# Mutating a nanobody against ribosomal protein uL24

The target is bacterial large ribosomal subunit protein uL24.

Target sequence: MKIKTGDKVKVLSGREEVKGKVGKVIQVMHNKKSKKDYVVVEGVNMRKKHIRAGRGQAGQIVELPAPIHISNVMLIDPKTNKPTRVSYTQEGGEKKRIAKKSGEFLD

Starting nanobody, numbered sequentially along the chain: QLQLVESGGGLVQAGGSMRLSCAASGTSFFYDMGWHRQAPGKQRELVAKIIIIYTAYDDSVKGRFTISRDNTKNTVYLQMNSLKVEDTAVYYCAAADMFSDEPDYWGQGTQVTVSS

Structure prediction before any mutation:
Amino acid sequence: MKIKTGDKVKVLSGREEVKGKVGKVIQVMHNKKSKKDYVVVEGVNMRKKHIRAGRGQAGQIVELPAPIHISNVMLIDPKTNKPTRVSYTQEGGEKKRIAKKSGEFLD
Amino acid sequence: QLQLVESGGGLVQAGGSMRLSCAASGTSFFYDMGWHRQAPGKQRELVAKIIIIYTAYDDSVKGRFTISRDNTKNTVYLQMNSLKVEDTAVYYCAAADMFSDEPDYWGQGTQVTVSS
């Protein structure tokens, strides 16, 4: 997965209130049926969700970060604090992520 | 096909503990997952729900039950402590797609029986 939980990302596209925002990825989602990847970014893309209580109990409305398609975010290089593309290198027979421009390891 | 498979039910003495598990196959993650139960002669009711890190519980189980999830295993858990005879029911795992108010997917259920 190019983006992992804990990564800092910038939102590249979407509604004005979401575009350009930066935040930490708190969850990565992969839908095998649609083959689409999504991320949930802390404090970004906040939407109201009505949570129904059990029968006869009042529901509640909470604000939760909604998923964002992975193509709409870009990883922020932790070293340079700027958006970066991700490339890969082999180390000890294991594939490692690196920031393309800086060459810094992201793992 | 997408499936929810419950495990961990059975017979337990009142005051005891039990942990239910629900594994989701056919997808790597659901946004909204939870547990419902149906006691004999009663309607199915929400017990606990987890959405990202947000959790919600029915008042009758607060402080005794804890819902959690392990996204690496695509599994949700219900830790049930201080069990009462009233907790006897079939427990169902449920999952909802983004922003659905009602579950889209249900498991087959697992029986929990609490004896005095």

All structures and binding effects here are computed rather than measured, and they may be mistaken.

## Round 1: Y54L

Following Y54L, the binder is predicted to hold the target about as tightly as the starting design, which remains our template, the best design so far. In CDR2, Y54 rests against target I51, V62 and L64 and hydrogen-bonds to Q60. Leucine keeps only the V62 and L64 contacts, suggesting that covering these nonpolar side chains is enough here.

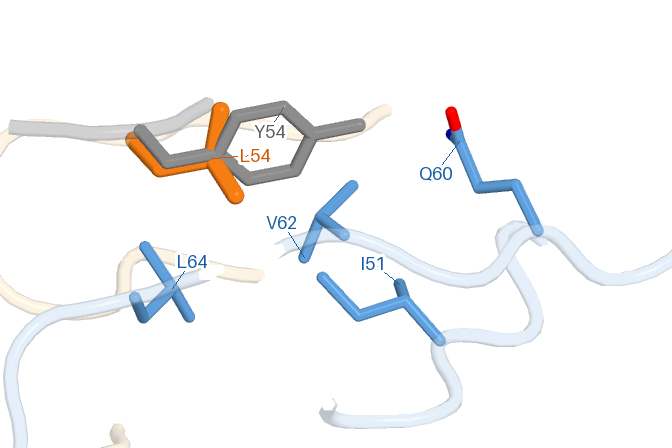
Y54L beside target I51, Q60, V62 and L64, with the old side chain gray, the new one orange and target residues blue. The close-ups each come from a single predicted structure, whose polar contacts are dashed; the discussion ignores those that don't recur across predictions.

## Round 2: I51E, Y54V and F99V

With I51E, Y54V and F99V, modelled binding drops sharply. In the template, binder I51 lies against target K49, I51 and L64, Y54 shares that patch, and F99 in CDR3 meets target R47. The variant cannot be placed reliably, so its contacts are unknown. Burying a glutamate among nonpolar groups could be costly, but so could removing the aromatic rings.

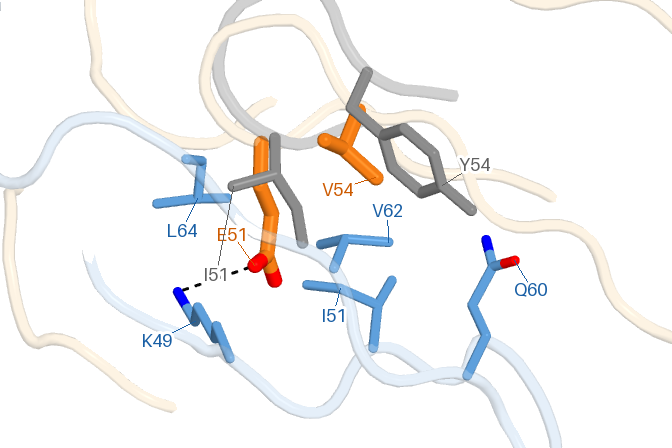
Y54V and I51E with target K49, I51, Q60, V62 and L64.

## Round 3: G26A, T27L and F99Y

One would expect the G26A, T27L and F99Y variant to bind far more weakly than the template. In CDR1, G26 only grazes target K32, and T27 brushes H30 and K32. F99Y adds a hydroxyl to the ring beside target R47. No dependable complex emerges, and the old contacts do not explain so large a loss.

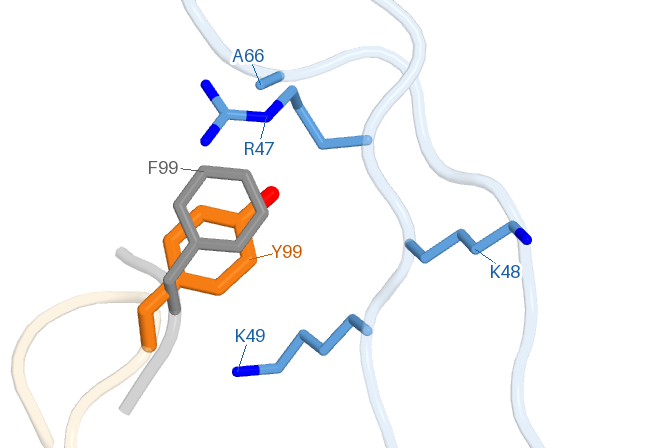
F99Y with target R47, K48, K49 and A66.

## Round 4: I51E, M98I and F99E

Relative to the template, I51E, M98I and F99E greatly lower predicted affinity. Acids replace nonpolar contact residues, and a branched side chain replaces M98, which lies against target Y38 and P67. Nearby target K49 and R47 might seem to invite acids, but their long hydrocarbon stems also make good packing surfaces. Without a trustworthy structure, lost packing is only a plausible cause.

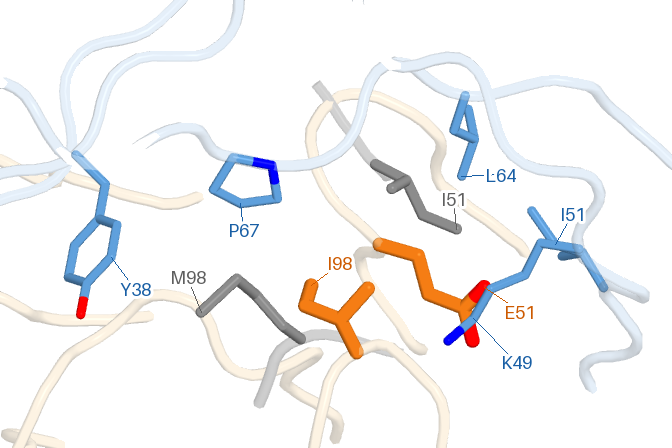
I51E and M98I with target Y38, K49, I51, L64 and P67.

## Round 5: S28Y, Y31F and D58Y

S28Y, Y31F and D58Y are expected to leave affinity about intact, and the template stays. In CDR1, F31 loses tyrosine's hydrogen bond to the target P65 backbone but keeps a ring against M29 and P67 and also meets V40. Binder Y28 gives up a bond to the target H30 backbone, while Y58 gains packing against target Q57. The lost bonds may be dispensable, or new contacts may offset them.

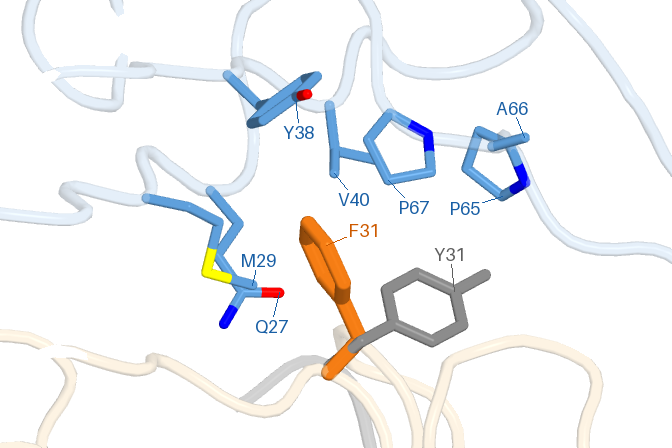
Y31F with target residues including M29, V40, P65 and P67.

## Round 6: S100Q

The prediction for S100Q is a gain in binding, and this variant becomes the template. Both serine and glutamine at this CDR3 position bond to target K49 through their own backbone, so that bond does not explain the difference. The neighboring binder F99 picks up target K48, hinting that the benefit comes from how the loop settles.

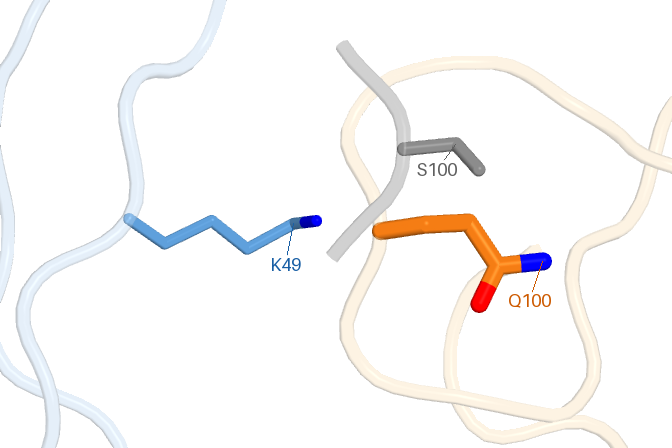
S100Q with target K49.

## Round 7: Y31I, M98I and Q100S

Following Y31I, M98I and Q100S, the binder is predicted to bind much less tightly, with no reliable placement. Q100S undoes the previous gain. The isoleucines replace Y31, which covers target M29, V40 and P67, and M98, which covers target Y38 and P67. Isoleucine branches close to the backbone and may fit these surfaces poorly, though the effects cannot be separated.

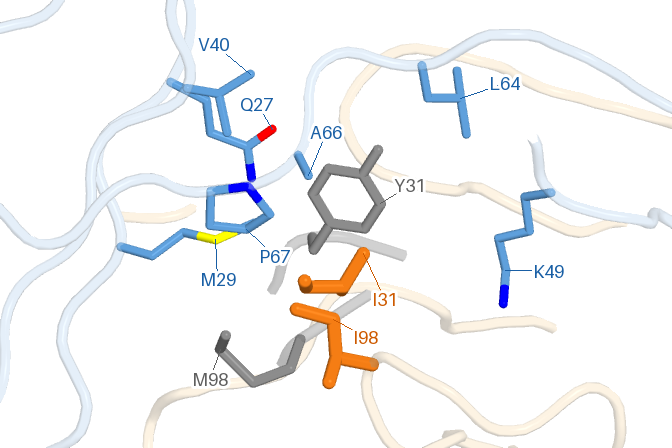
Y31I and M98I with target residues including M29, V40 and P67.

## Round 8: F29S, Y54L and D97L

With F29S, Y54L and D97L, modelled binding rises, and all three enter the template. Binder S29 exchanges phenylalanine's packing against target Q27 for glancing contact with V28, M29 and H30. L54 again covers target V62 and L64, and L97 loses aspartate's hydrogen bond to target N31.

These thinner contacts do not account for a gain, but their neighbors shift. Binder Y31 reaches target K49, F99 reaches target L64, and I52 moves from target Q27 and V40 to P65. The interface may fit better as a whole.

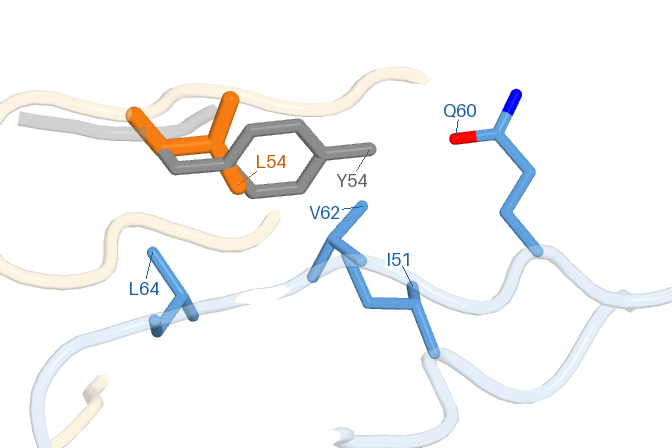
Y54L with target I51, Q60, V62 and L64.

## Round 9: S29T, I51F and F99M

One would expect the S29T, I51F and F99M variant to bind more tightly, and it becomes the template. T29 hydrogen-bonds to the target H30 backbone. F51 lays a broader side chain on target K49, I51 and L64, while flexible M99 keeps target R47, K49, L64 and A66 but releases K48 and P67.

Binder I53 also gains target L64 and P65. Better nonpolar packing may outweigh the loss of the salt bridge between binder D32 and target K49, although no single mutation can take the credit.

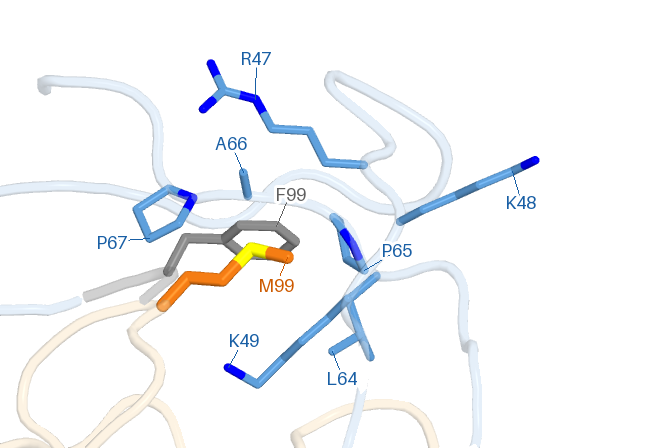
F99M with target residues including R47, K49, L64 and A66.

## Round 10: F51I, I52L and L54Y

Against this template, F51I, I52L and L54Y lower predicted affinity and are not kept. Position 51 retains its partners and L52 adds target V40 and P65, but Y54 only skims target L64. Binder I53 loses target L64 and P65, and the Y57 backbone loses its bond to target Q60. Extra contact at one position seems to come with a poorer fit along the rest of CDR2.

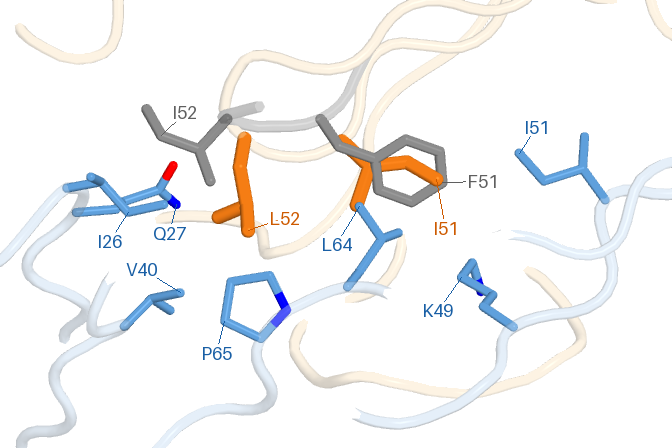
I52L and F51I with target I26, Q27, V40, K49, I51, L64 and P65.

## Round 11: Y31L

Y31L alone is expected to lower affinity greatly. Leucine still touches target M29 and P67, but loses V40, L64 and the hydrogen bond to P65. Binder I52 and I53 lose packing too, and the binder's K49 comes close to the target's K49, pairing like charges. Since phenylalanine is tolerated in round 5, albeit alongside other mutations, the aromatic ring probably matters more than the hydroxyl.

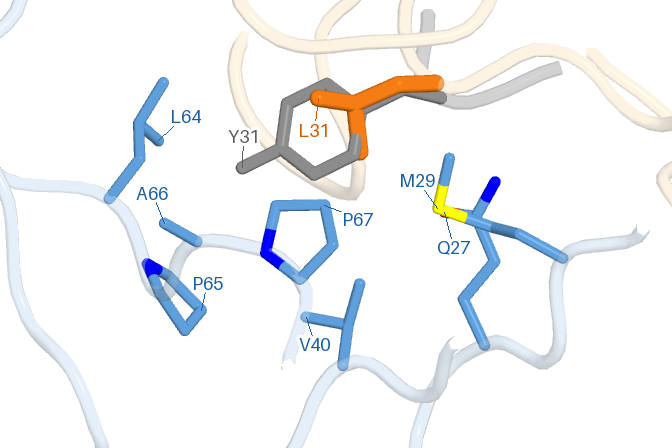
Y31L with target residues including M29, V40, L64, P65 and P67.

## Round 12: Y31E, F51L and D104W

The prediction for Y31E, F51L and D104W is a large loss of binding. The mutations remove the rings that meet target L64 and its surroundings, along with the CDR3 acid that pairs with target K33. The new arrangement is too uncertain to read. Round 11 suggests that losing Y31 could be enough, though the others may contribute.

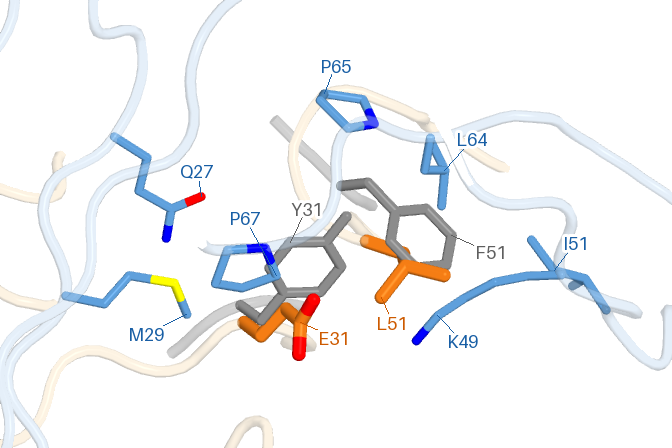
Y31E and F51L with target residues including M29, K49, I51, L64 and P67.

## Round 13: T29S, I53R and M99W

With T29S, I53R and M99W, modelled binding drops. S29 still bonds to the target backbone, and W99 keeps methionine's partners while adding target P67. R53, however, lies against target I26 instead of L64 and P65. Replacing that nonpolar contact with a long, charged side chain is a plausible cost, but tryptophan's bulk could also matter.

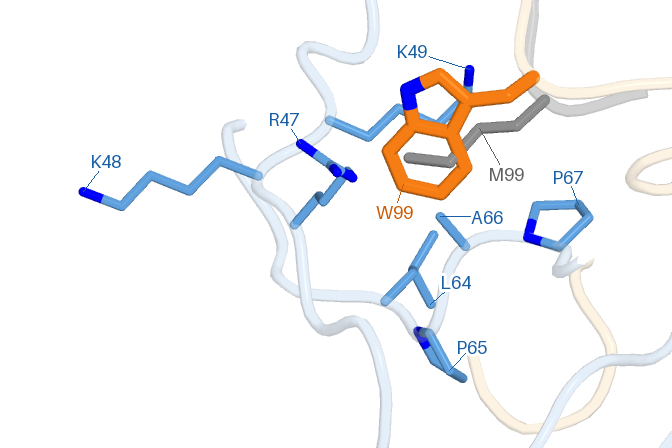
M99W with target residues including R47, K49, L64, A66 and P67.

## Round 14: F51I, I53E and M98G

One would expect the F51I, I53E and M98G variant to bind more weakly than the template. Binder position 51 no longer reaches target I51, and E53 finds no lasting partner. G98, lacking a side chain, only grazes target P67, where methionine covers N31, Y38 and P67. Each mutation removes nonpolar packing, so they may share the cost.

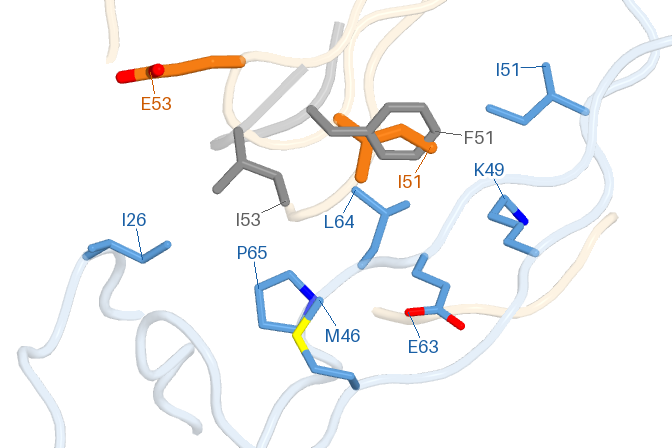
F51I and I53E with target residues including K49, I51, L64 and P65.

## Round 15: D104E

With the template as the baseline, D104E lowers predicted affinity. The salt bridge to target K33 survives, but the backbone bonds from binder F30 to target Q27 and from binder Y57 to target Q60 disappear, while others form near target H30 and K32. Glutamate's extra methylene may nudge the binder into a less favorable position despite the unchanged charge.

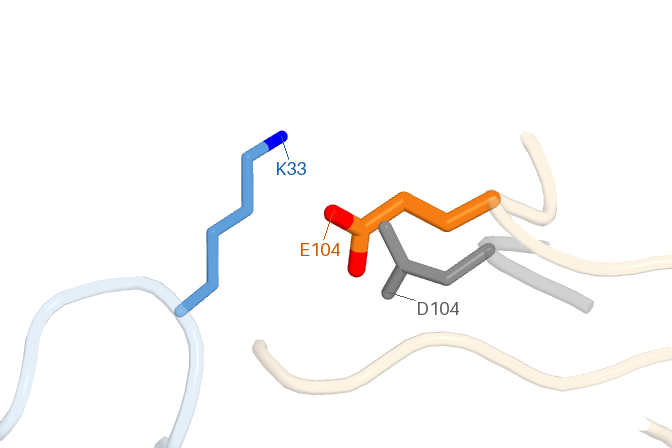
D104E with target K33.

## Round 16: M98L

M98L is expected to leave affinity roughly unchanged, so the template keeps methionine. Leucine loses target N31 but preserves Y38 and P67, which suggests that a similarly sized nonpolar side chain can serve here. The salt bridge from binder D104 to target K33 also goes, perhaps offset by new hydrogen bonds from CDR1.

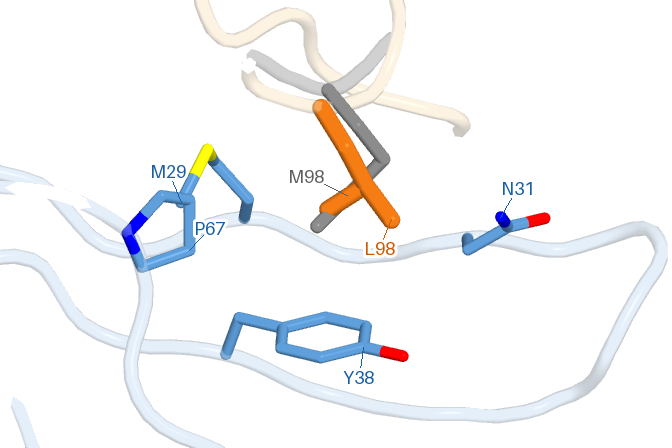
M98L with target M29, N31, Y38 and P67.

## Round 17: F51A

The prediction for F51A is a loss of binding. Alanine scarcely reaches target K49 and L64 and misses target I51, while binder Y31 and I53 also lose packing. Binder D32 regains its salt bridge with target K49, apparently without making up the difference. This single mutation suggests that position 51 needs bulk, both to cover its patch and to support its neighbors.

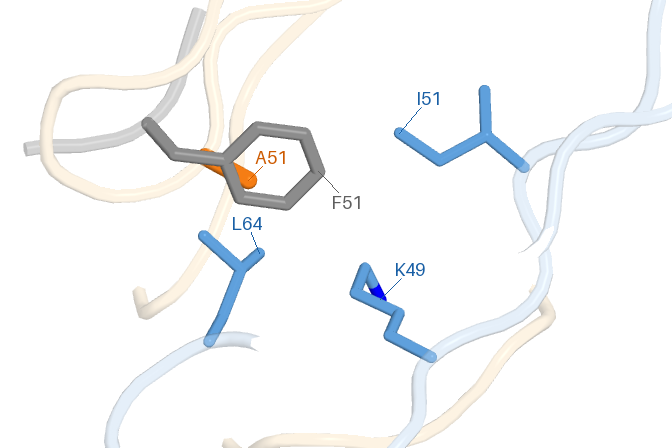
F51A with target K49, I51 and L64.

## Round 18: T29S

Following T29S, the binder is predicted to bind about as tightly as the template, which keeps threonine. Serine preserves the hydrogen bond to the target H30 backbone and also rests against target M29. Threonine's methyl group therefore seems to add little.

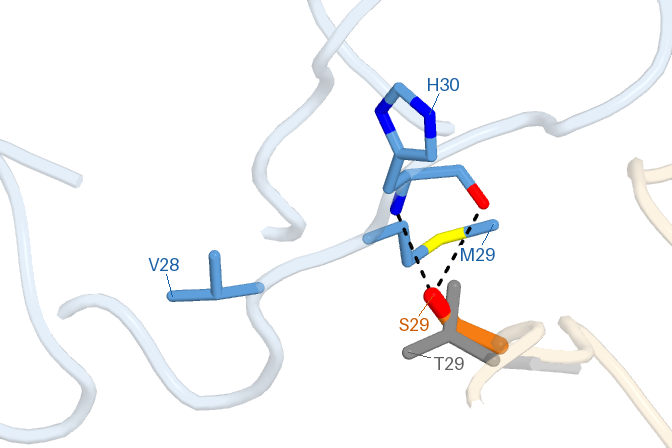
T29S with target V28, M29 and H30.

## The resulting design

The best design is the template from round 9, which differs from the start by F29T, I51F, Y54L, D97L, F99M and S100Q. It is predicted to bind far better than the starting nanobody, with moderate confidence in the modelled interface.

Final sequence: QLQLVESGGGLVQAGGSMRLSCAASGTSTFYDMGWHRQAPGKQRELVAKIFIILTAYDDSVKGRFTISRDNTKNTVYLQMNSLKVEDTAVYYCAAALMMQDEPDYWGQGTQVTVSS

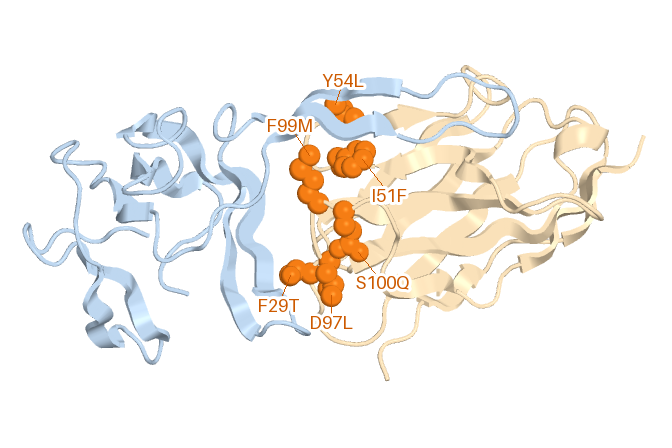
The whole final complex, with the target pale blue, the binder pale orange and side chains that differ from the start as orange spheres.

## What uL24 wants from a binder

The predictions favor nonpolar coverage of the target surface around L64, extending to I51 and V62 and to M29, V40 and P67. The clearest preferences are an aromatic ring at binder position 31 and a bulky hydrophobic residue at 51, where the best design has phenylalanine. Binder I52, I53 and L54 extend this packing. In CDR3, methionine or leucine at 98 covers target Y38 and P67, and M99 lies against target R47, K49, L64 and A66.

Around that core, the predictions favor threonine or serine at binder position 29 to bond with the target H30 backbone, glutamine over serine at 100, and aspartate over glutamate at 104, opposite target K33.

They disfavor removing the ring at 31 or shrinking 51 to alanine. Charges at 51, 53 or 99, and isoleucine or glycine at 98, also look risky, though these appear only in combination with other mutations. Despite the target's many lysines and arginines, the predictions favor keeping the center of the interface nonpolar and leaving acidic residues at its edge.